Biochemist: The target is a DUF2767 family protein: MTIHNIRNNRTEISLALGEAVLDIVQKGHELSRENLAQAMKTKAEKERDDERLLNYWKACNMLV

The starting design is an 88-residue minibinder: SEARRRAHRGALRFIERVSAGRATEEEIRYILSLAEEVMDYLARYGSTERDRRLLIPLREIYAAAKTDPGHLSHHLLFLALLLANALA

Structure prediction before any mutation:
Amino acid sequence: MTIHNIRNNRTEISLALGEAVLDIVQKGHELSRENLAQAMKTKAEKERDDERLLNYWKACNMLV
Amino acid sequence: SEARRRAHRGALRFIERVSAGRATEEEIRYILSLAEEVMDYLARYGSTERDRRLLIPLREIYAAAKTDPGHLSHHLLFLALLLANALA
Repeated sequence: MTIHNIRNNRTEISLALGEAVLDIVQKGHELSRENLAQAMKTKAEKERDDERLLNYWKACNMLV
Repeated sequence: SEARRRAHRGALRFIERVSAGRATEEEIRYILSLAEEVMDYLARYGSTERDRRLLIPLREIYAAAKTDPGHLSHHLLFLALLLANALA
């Protein structure tokens, strides 16, 4: 259960990253660390779960 | 309460300002002070499991904002997002 919960959070953030990449490509923007971090921030603005917000912050830390 | 609702609106406005790259030094001081007040309140009076779980990430992001000025707007955005959740 504990290991599974950790992996579930990574899976959700990975899916959000994939969506952000698709959003950038669909808009015709350059795929870069800065653009990906910005797309992740935009997704985080819609997030209401505290744990998921922390995970978005950690992911953005890796990109910037 | 009216103070809570005002603080919540303030956090939401800050999210818009920092996302637009227009947050002023005064606005930054405001959100950091609000974070300090919320963290102090949760530490002293927080009673639920969510209250305790919220305190940890608030402290982490606040500390990053203080120690990593090169990415200040990034940390402040997430601090304000978490504050808006806490004050909703």

Where do they meet?

Structural biologist: At a mostly helical site running from target Met40 to Val64. Target Ala44, Leu53, Tyr56, Trp57 and Cys60 form a largely hydrophobic patch, bordered by charged residues including Lys41, Glu45 and Asp50. The binder lays helix 4 across the patch, with helix 3 alongside and helix 1 reaching target Glu45. All structures and effects on binding here are computed predictions, not measurements.

Biochemist: Call the best design at each step the parent. How does a binder mutant with Phe78 to Met and Leu82 to Gly rank against it?

Structural biologist: Far below it in predicted binding. In the parent's helix 4, Phe78 nestles among target Lys41, Ala44, Tyr56, Trp57 and Cys60, while Leu82 lies against target Asp50 and Leu53. The mutant cannot be placed reliably on the target. Losing both a ring and a branched side chain probably hollows out the interface, though their effects can't be separated.

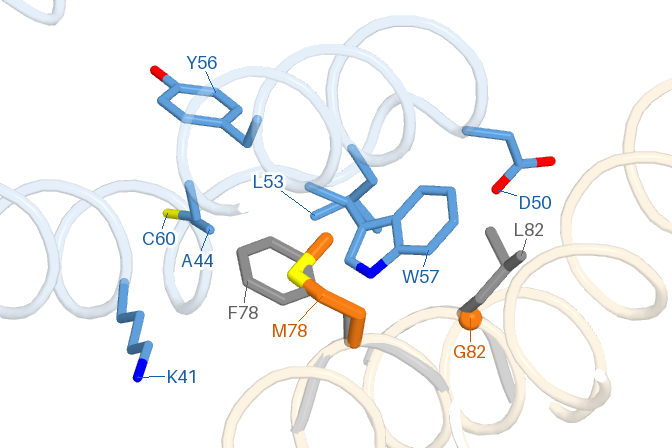
Binder Phe78 to Met and Leu82 to Gly, overlaid on the parent's pose, with old side chains gray, new ones orange and target residues, including Asp50, Leu53 and Trp57, blue. Each close-up shows one of several predicted models, with close polar atoms joined by dashes; the discussion ignores those that don't recur across predictions.

Biochemist: Does Phe78 to Trp leave binding better or worse?

Structural biologist: Much worse, by prediction. The indole reaches the same target residues as the phenyl ring, but binder Ser19 loses its hydrogen bond to target Glu45, binder His74 leaves target Lys41, and binder Leu81 leaves target Leu53. The larger ring may wedge the surfaces apart.

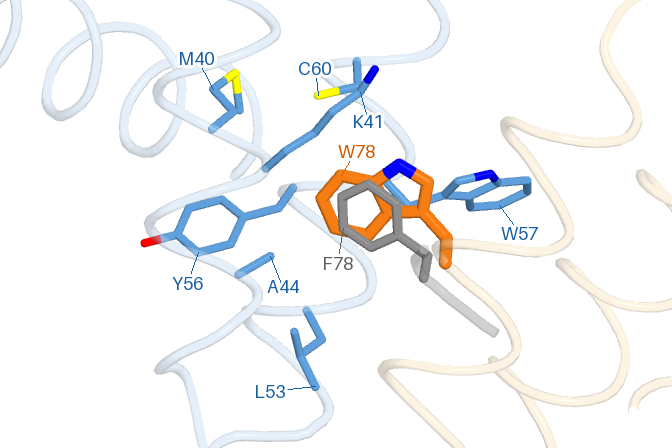
Binder Phe78 to Trp among target Lys41, Ala44, Tyr56, Trp57 and Cys60.

Biochemist: A quick check on binder Pro57 to Trp: gain, loss or wash?

Structural biologist: A predicted gain, so this becomes the parent. The proline, in helix 3, touches only target Leu54, whereas tryptophan also spreads over target Asp50 and Glu51. The wider coverage probably helps, and removing a proline may also steady the helix.

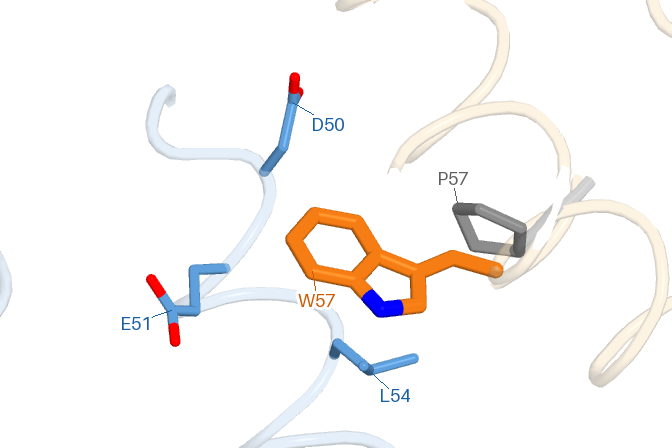
Binder Pro57 to Trp beside target Asp50, Glu51 and Leu54.

Biochemist: Is Glu60 to Ile with Leu82 to Asp favourable or unfavourable?

Structural biologist: Strongly unfavourable, as modelled. The parent's Glu60, in helix 3, rests against target Trp57, and its Leu82 against target Asp50. No dependable arrangement emerges for the mutant. An aspartate facing target Asp50 would bring like charges together, but the isoleucine may contribute too.

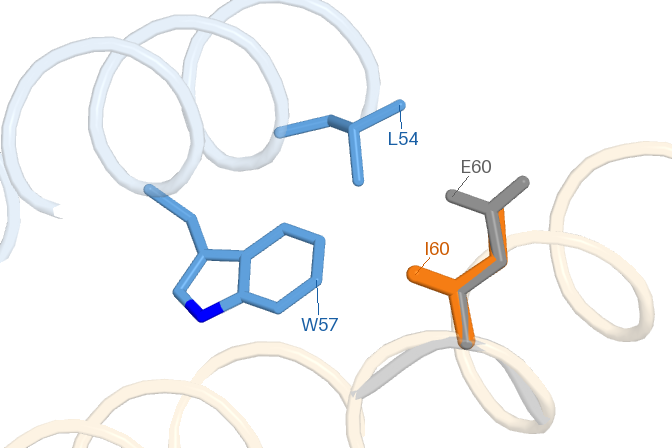
Binder Glu60 to Ile, overlaid on the parent's pose, near target Leu54 and Trp57.

Biochemist: Which way does binding move with His74 to Met?

Structural biologist: Sharply downward in the prediction. Binder His74, in helix 4, touches target Lys41, Trp57 and Cys60 and hydrogen-bonds to target Asn61. Methionine finds no lasting partner, and the binder shifts on the target. In this parent, the histidine seems to help fix the orientation.

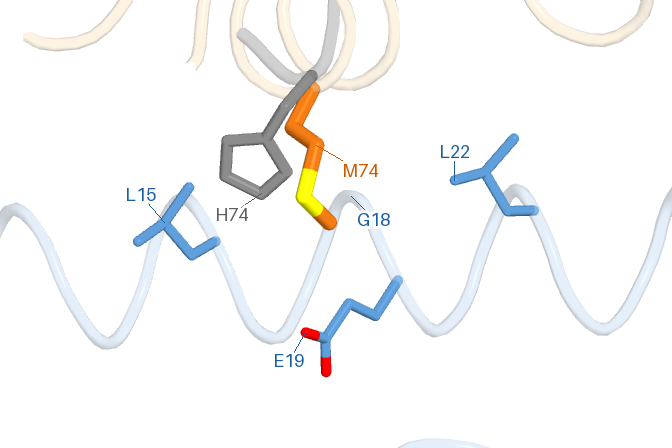
Binder His74 to Met, with the parent overlaid on the new pose, near target Leu15, Gly18, Glu19 and Leu22.

Biochemist: Where does Phe78 to Lys rank against the parent?

Structural biologist: Far below for expected binding. The ring's contacts around target Ala44, Tyr56 and Trp57 give way to an uncertain placement. Lysine lacks a flat face, and burying its charge in that patch is probably costly.

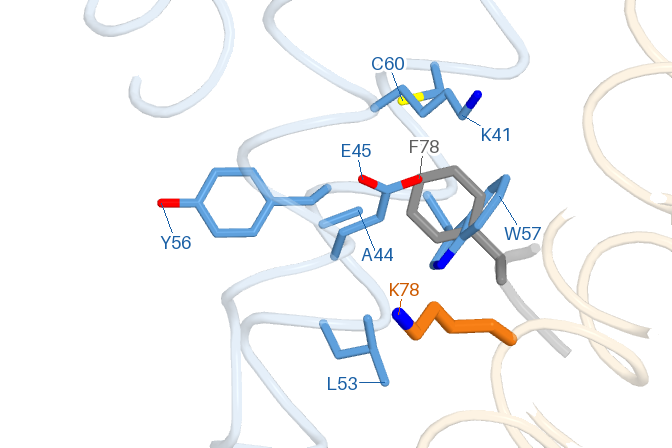
Binder Phe78 to Lys with target Lys41, Ala44, Glu45, Tyr56 and Trp57.

Biochemist: Tell me whether His75 to Phe makes binding better or worse.

Structural biologist: Predicted to be far worse. Binder His75, in helix 4, both leans on target Trp57 and hydrogen-bonds to it. Phenylalanine keeps a ring but cannot make that bond, which may be why the mutant has no well-defined position.

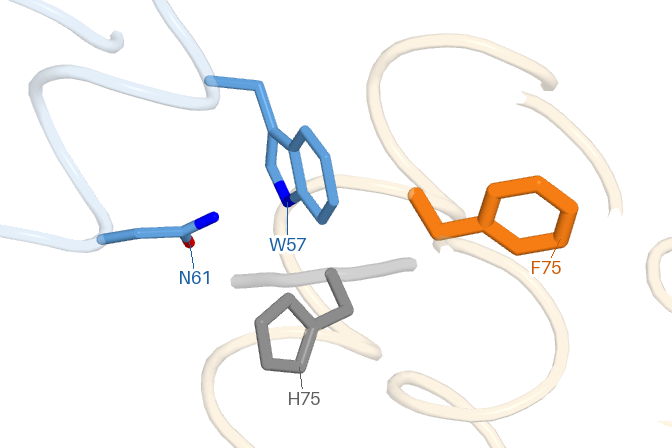
Binder His75 to Phe, overlaid on the parent's pose, beside target Trp57 and Asn61.

Biochemist: Binder Trp57 to Phe with Ala64 to Gly: gain, loss or wash?

Structural biologist: A computed wash, so the parent stays. Phenylalanine covers target Asp50, Glu51 and Leu54 just as tryptophan does. Further along helix 3, the alanine contacts target Trp57, which glycine only grazes. A smaller ring and a missing methyl both seem tolerable, unless their effects cancel.

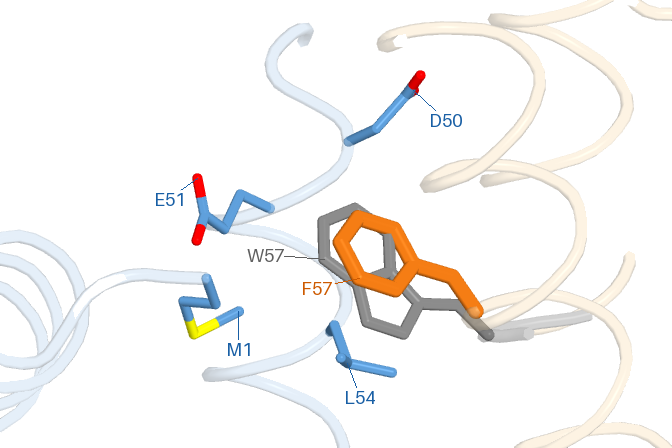
Binder Trp57 to Phe with target Met1, Asp50, Glu51 and Leu54.

Biochemist: Would you call Asn85 to Glu favourable or unfavourable?

Structural biologist: Highly unfavourable, by prediction. From helix 4, binder Asn85 sits against target Arg48 and hydrogen-bonds to its backbone and to target Asp50. With glutamate, the complex is poorly defined. That side chain is longer, cannot donate hydrogen bonds and brings negative charge to an acidic loop, any of which could matter.

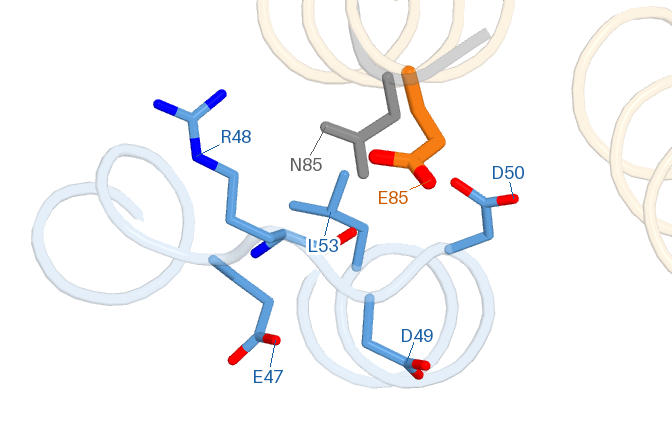
Binder Asn85 to Glu, overlaid on the parent's pose, near target Glu47, Arg48, Asp49 and Asp50.

Biochemist: What direction does binding take with Phe78 to Asp?

Structural biologist: Steeply downward, as computed, with no trustworthy placement. A short carboxylate is unlikely to fill the ring's space between target Ala44, Tyr56 and Trp57, and would give up its water for little return.

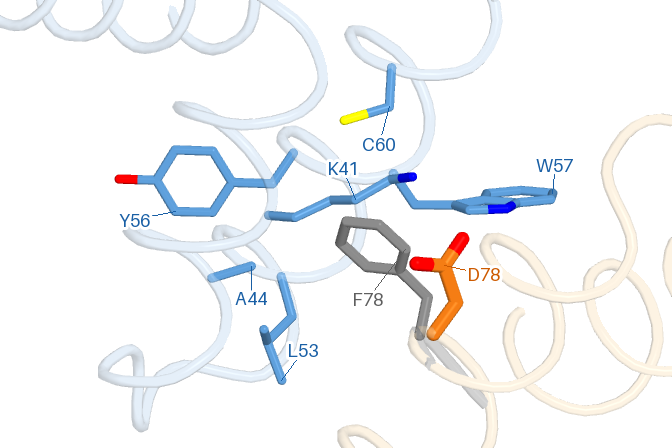
Binder Phe78 to Asp, overlaid on the parent's pose, among target Ala44, Tyr56, Trp57 and Cys60.

Biochemist: How should binder Leu54 to Ile with Leu81 to Glu be ranked?

Structural biologist: Far below the parent in modelled binding. In helix 3, isoleucine settles against target Asp50, which the leucine only brushes. In helix 4, Leu81 contacts target Ala44, Glu45 and Leu53; glutamate loses Ala44, keeps the others and hydrogen-bonds to the Glu45 backbone. Repulsion between the glutamates may outweigh that bond, though neither mutation is seen alone.

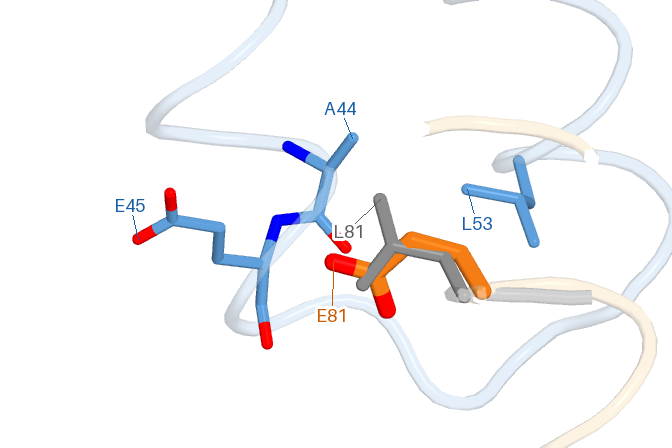
Binder Leu81 to Glu beside target Ala44, Glu45 and Leu53.

Biochemist: Is binding better or worse with Ile61 to Tyr?

Structural biologist: Expected to be much worse. Binder Ile61, in helix 3, fits against target Trp57, and the tyrosine mutant has no convincing fit. There may be too little room for a long, rigid ring beside that indole.

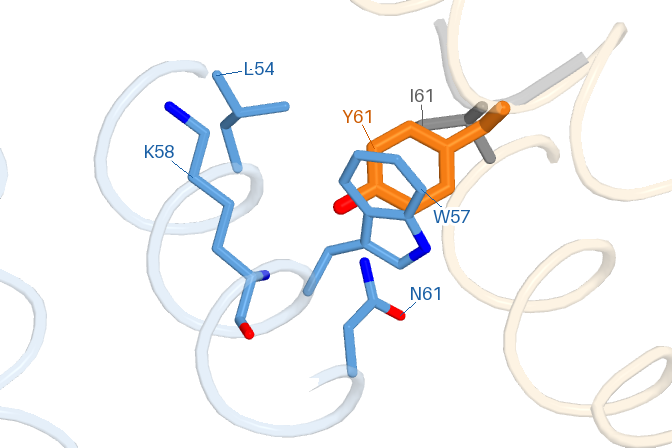
Binder Ile61 to Tyr, overlaid on the parent's pose, near target Leu54, Trp57, Lys58 and Asn61.

Biochemist: Gain, loss or wash for binder Leu54 to Arg with His74 to Met?

Structural biologist: A predicted gain, and both mutations pass into the parent. Where leucine hardly reaches target Asp50, arginine lies against it and forms a salt bridge, while binder Arg50 loses its own bridge there. Methionine gives up the histidine's hydrogen bond and its contact with target Trp57, but touches target Lys41, Cys60, Asn61 and Val64. Since His74 to Met alone fares badly in the same background, the arginine may hold the binder where methionine can fit. Whether methionine adds anything itself is unresolved.

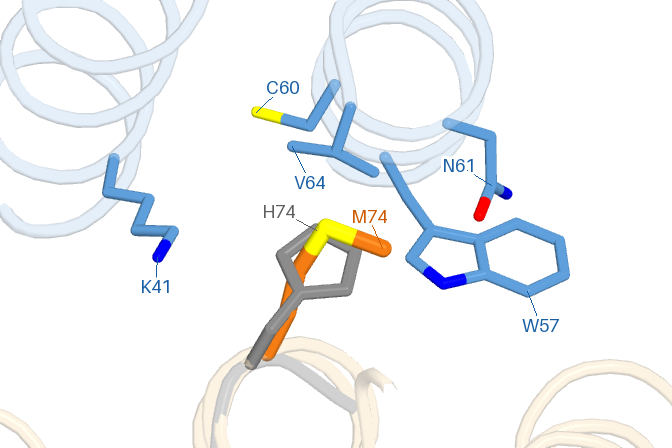
Binder His74 to Met among target Lys41, Trp57, Cys60, Asn61 and Val64.

Biochemist: Are Leu77 to Phe and Phe78 to Leu together favourable or unfavourable?

Structural biologist: Very unfavourable in the prediction. In helix 4, the new Phe77 keeps the leucine's contact with target Lys41 and adds target Glu45. But binder Leu78 retains only target Trp57, losing Ala44, Tyr56 and Cys60. Extra contact at the rim apparently doesn't repay an emptier centre, although either mutation could do harm.

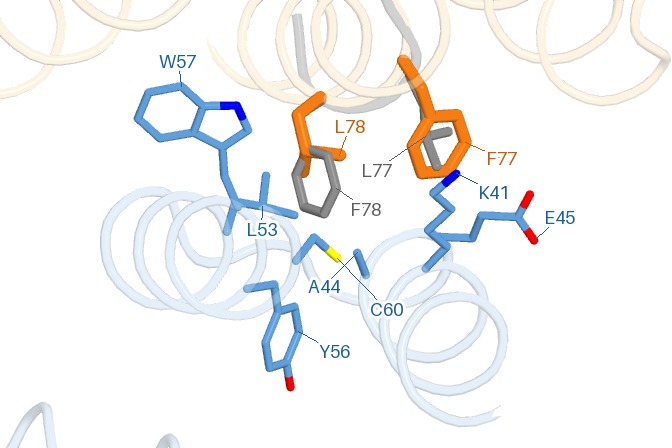
Binder Leu77 to Phe and Phe78 to Leu with target Lys41, Ala44, Glu45, Tyr56 and Trp57.

Biochemist: For binder Arg54 to His, which way does binding go?

Structural biologist: A long way down, as modelled. Arginine supplies both packing and a salt bridge at target Asp50, and with histidine the binder's position is uncertain. Being shorter and mostly uncharged, histidine probably cannot maintain that pairing.

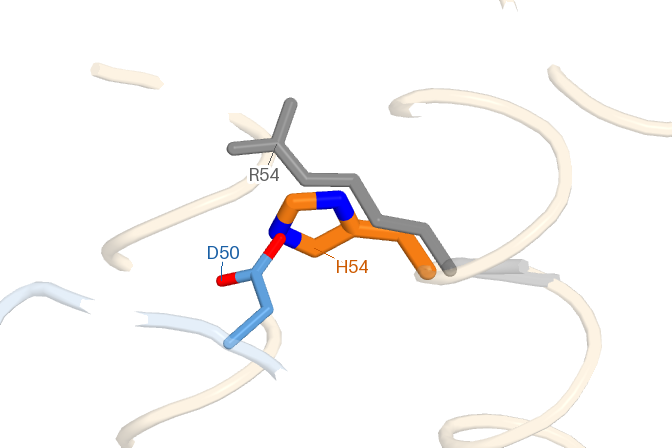
Binder Arg54 to His, overlaid on the parent's pose, beside target Asp50.

Biochemist: Where does Ile61 to Tyr with Phe78 to Met stand against the parent?

Structural biologist: Far below it in predicted binding, with no reliable docking. The parent's Ile61 and Phe78 both touch target Trp57, so the pair may crowd one side of it while loosening the other. The tyrosine alone is already damaging in an earlier parent, so this says little about the methionine.

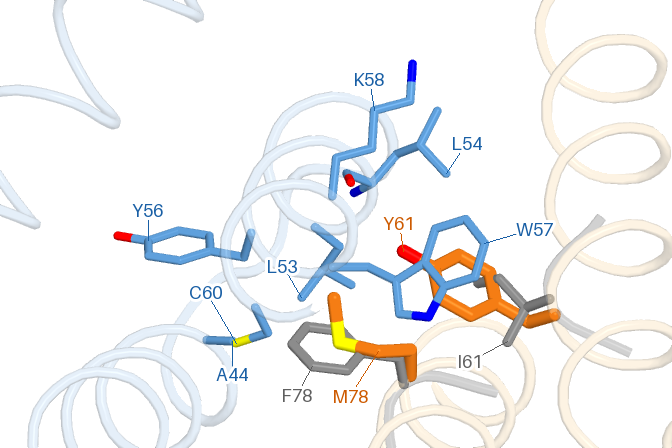
Binder Ile61 to Tyr and Phe78 to Met, overlaid on the parent's pose, around target Ala44, Tyr56, Trp57 and Cys60.

Biochemist: Does Leu81 to Ala bind better or worse?

Structural biologist: Better, by prediction, and it becomes the parent. Alanine gives up target Ala44 and Glu45 and keeps target Leu53. Meanwhile binder Ile15, in helix 1, gains contact with target Glu45, and binder Phe78 and Leu82 both reach target Leu53. The smaller side chain seems to let its neighbours settle closer.

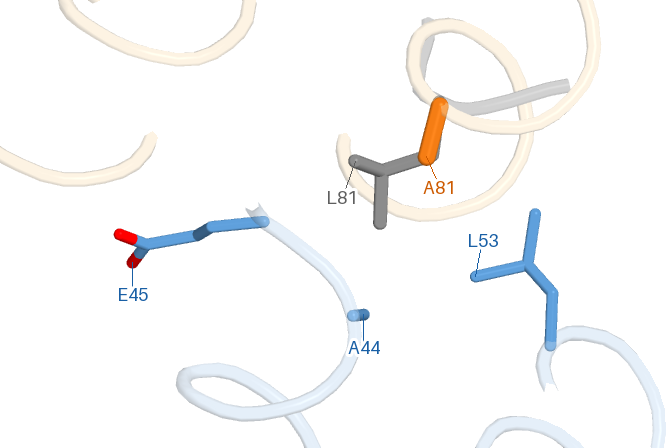
Binder Leu81 to Ala beside target Ala44, Glu45 and Leu53.

Biochemist: A quick check on Asn85 to Tyr: gain, loss or wash?

Structural biologist: A large predicted loss. In this parent, Asn85 hydrogen-bonds to target Asp50 and to the backbone of target Glu47 and Arg48. The mutant cannot be positioned with any certainty, plausibly because a bulky phenol cannot reproduce the compact amide's geometry.

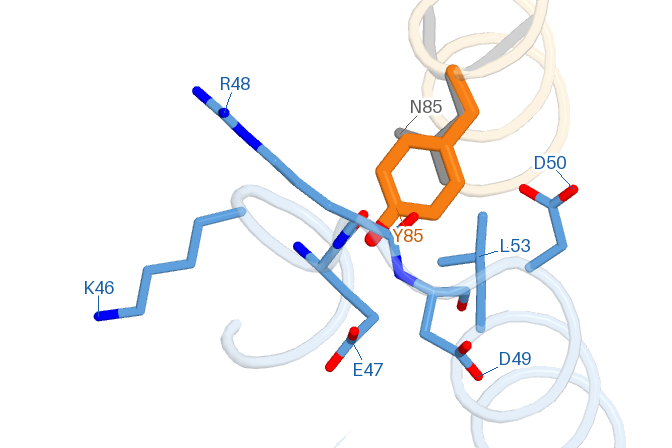
Binder Asn85 to Tyr, overlaid on the parent's pose, near target Glu47, Arg48, Asp49 and Asp50.

Biochemist: Which design comes out best overall?

Structural biologist: The one carrying Leu54 to Arg, Pro57 to Trp, His74 to Met and Leu81 to Ala. It is predicted to bind far better than the start, with a confidently modelled interface.

Its sequence is: SEARRRAHRGALRFIERVSAGRATEEEIRYILSLAEEVMDYLARYGSTERDRRRLIWLREIYAAAKTDPGHLSMHLLFLAALLANALA

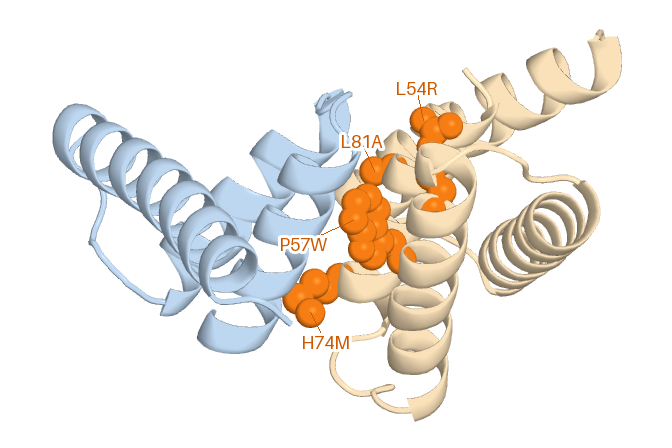
The whole final complex, with the target pale blue, the binder pale orange and side chains that differ from the start as orange spheres.

Biochemist: So what does this target want from a binder?

Structural biologist: The predictions favour a closely fitted hydrophobic centre with polar anchors around it. At binder position 78 they prefer phenylalanine to the larger tryptophan or a charged residue; methionine and leucine appear only in double mutants, which fare poorly. Around target Trp57, they favour the binder's aliphatic Ile61 over tyrosine and its hydrogen-bonding His75 over phenylalanine.

At the acidic edge around target Asp50, they favour a long, positive side chain at binder position 54, an aromatic ring at 57 and the small amide of asparagine at 85. Binder position 81 does best with alanine, and 82 is safest left as leucine. Methionine at binder position 74 is supported only alongside Arg54. The things to avoid are buried charge in the centre, extra bulk where the fit is already close, and carboxylates facing target Glu45 or Asp50.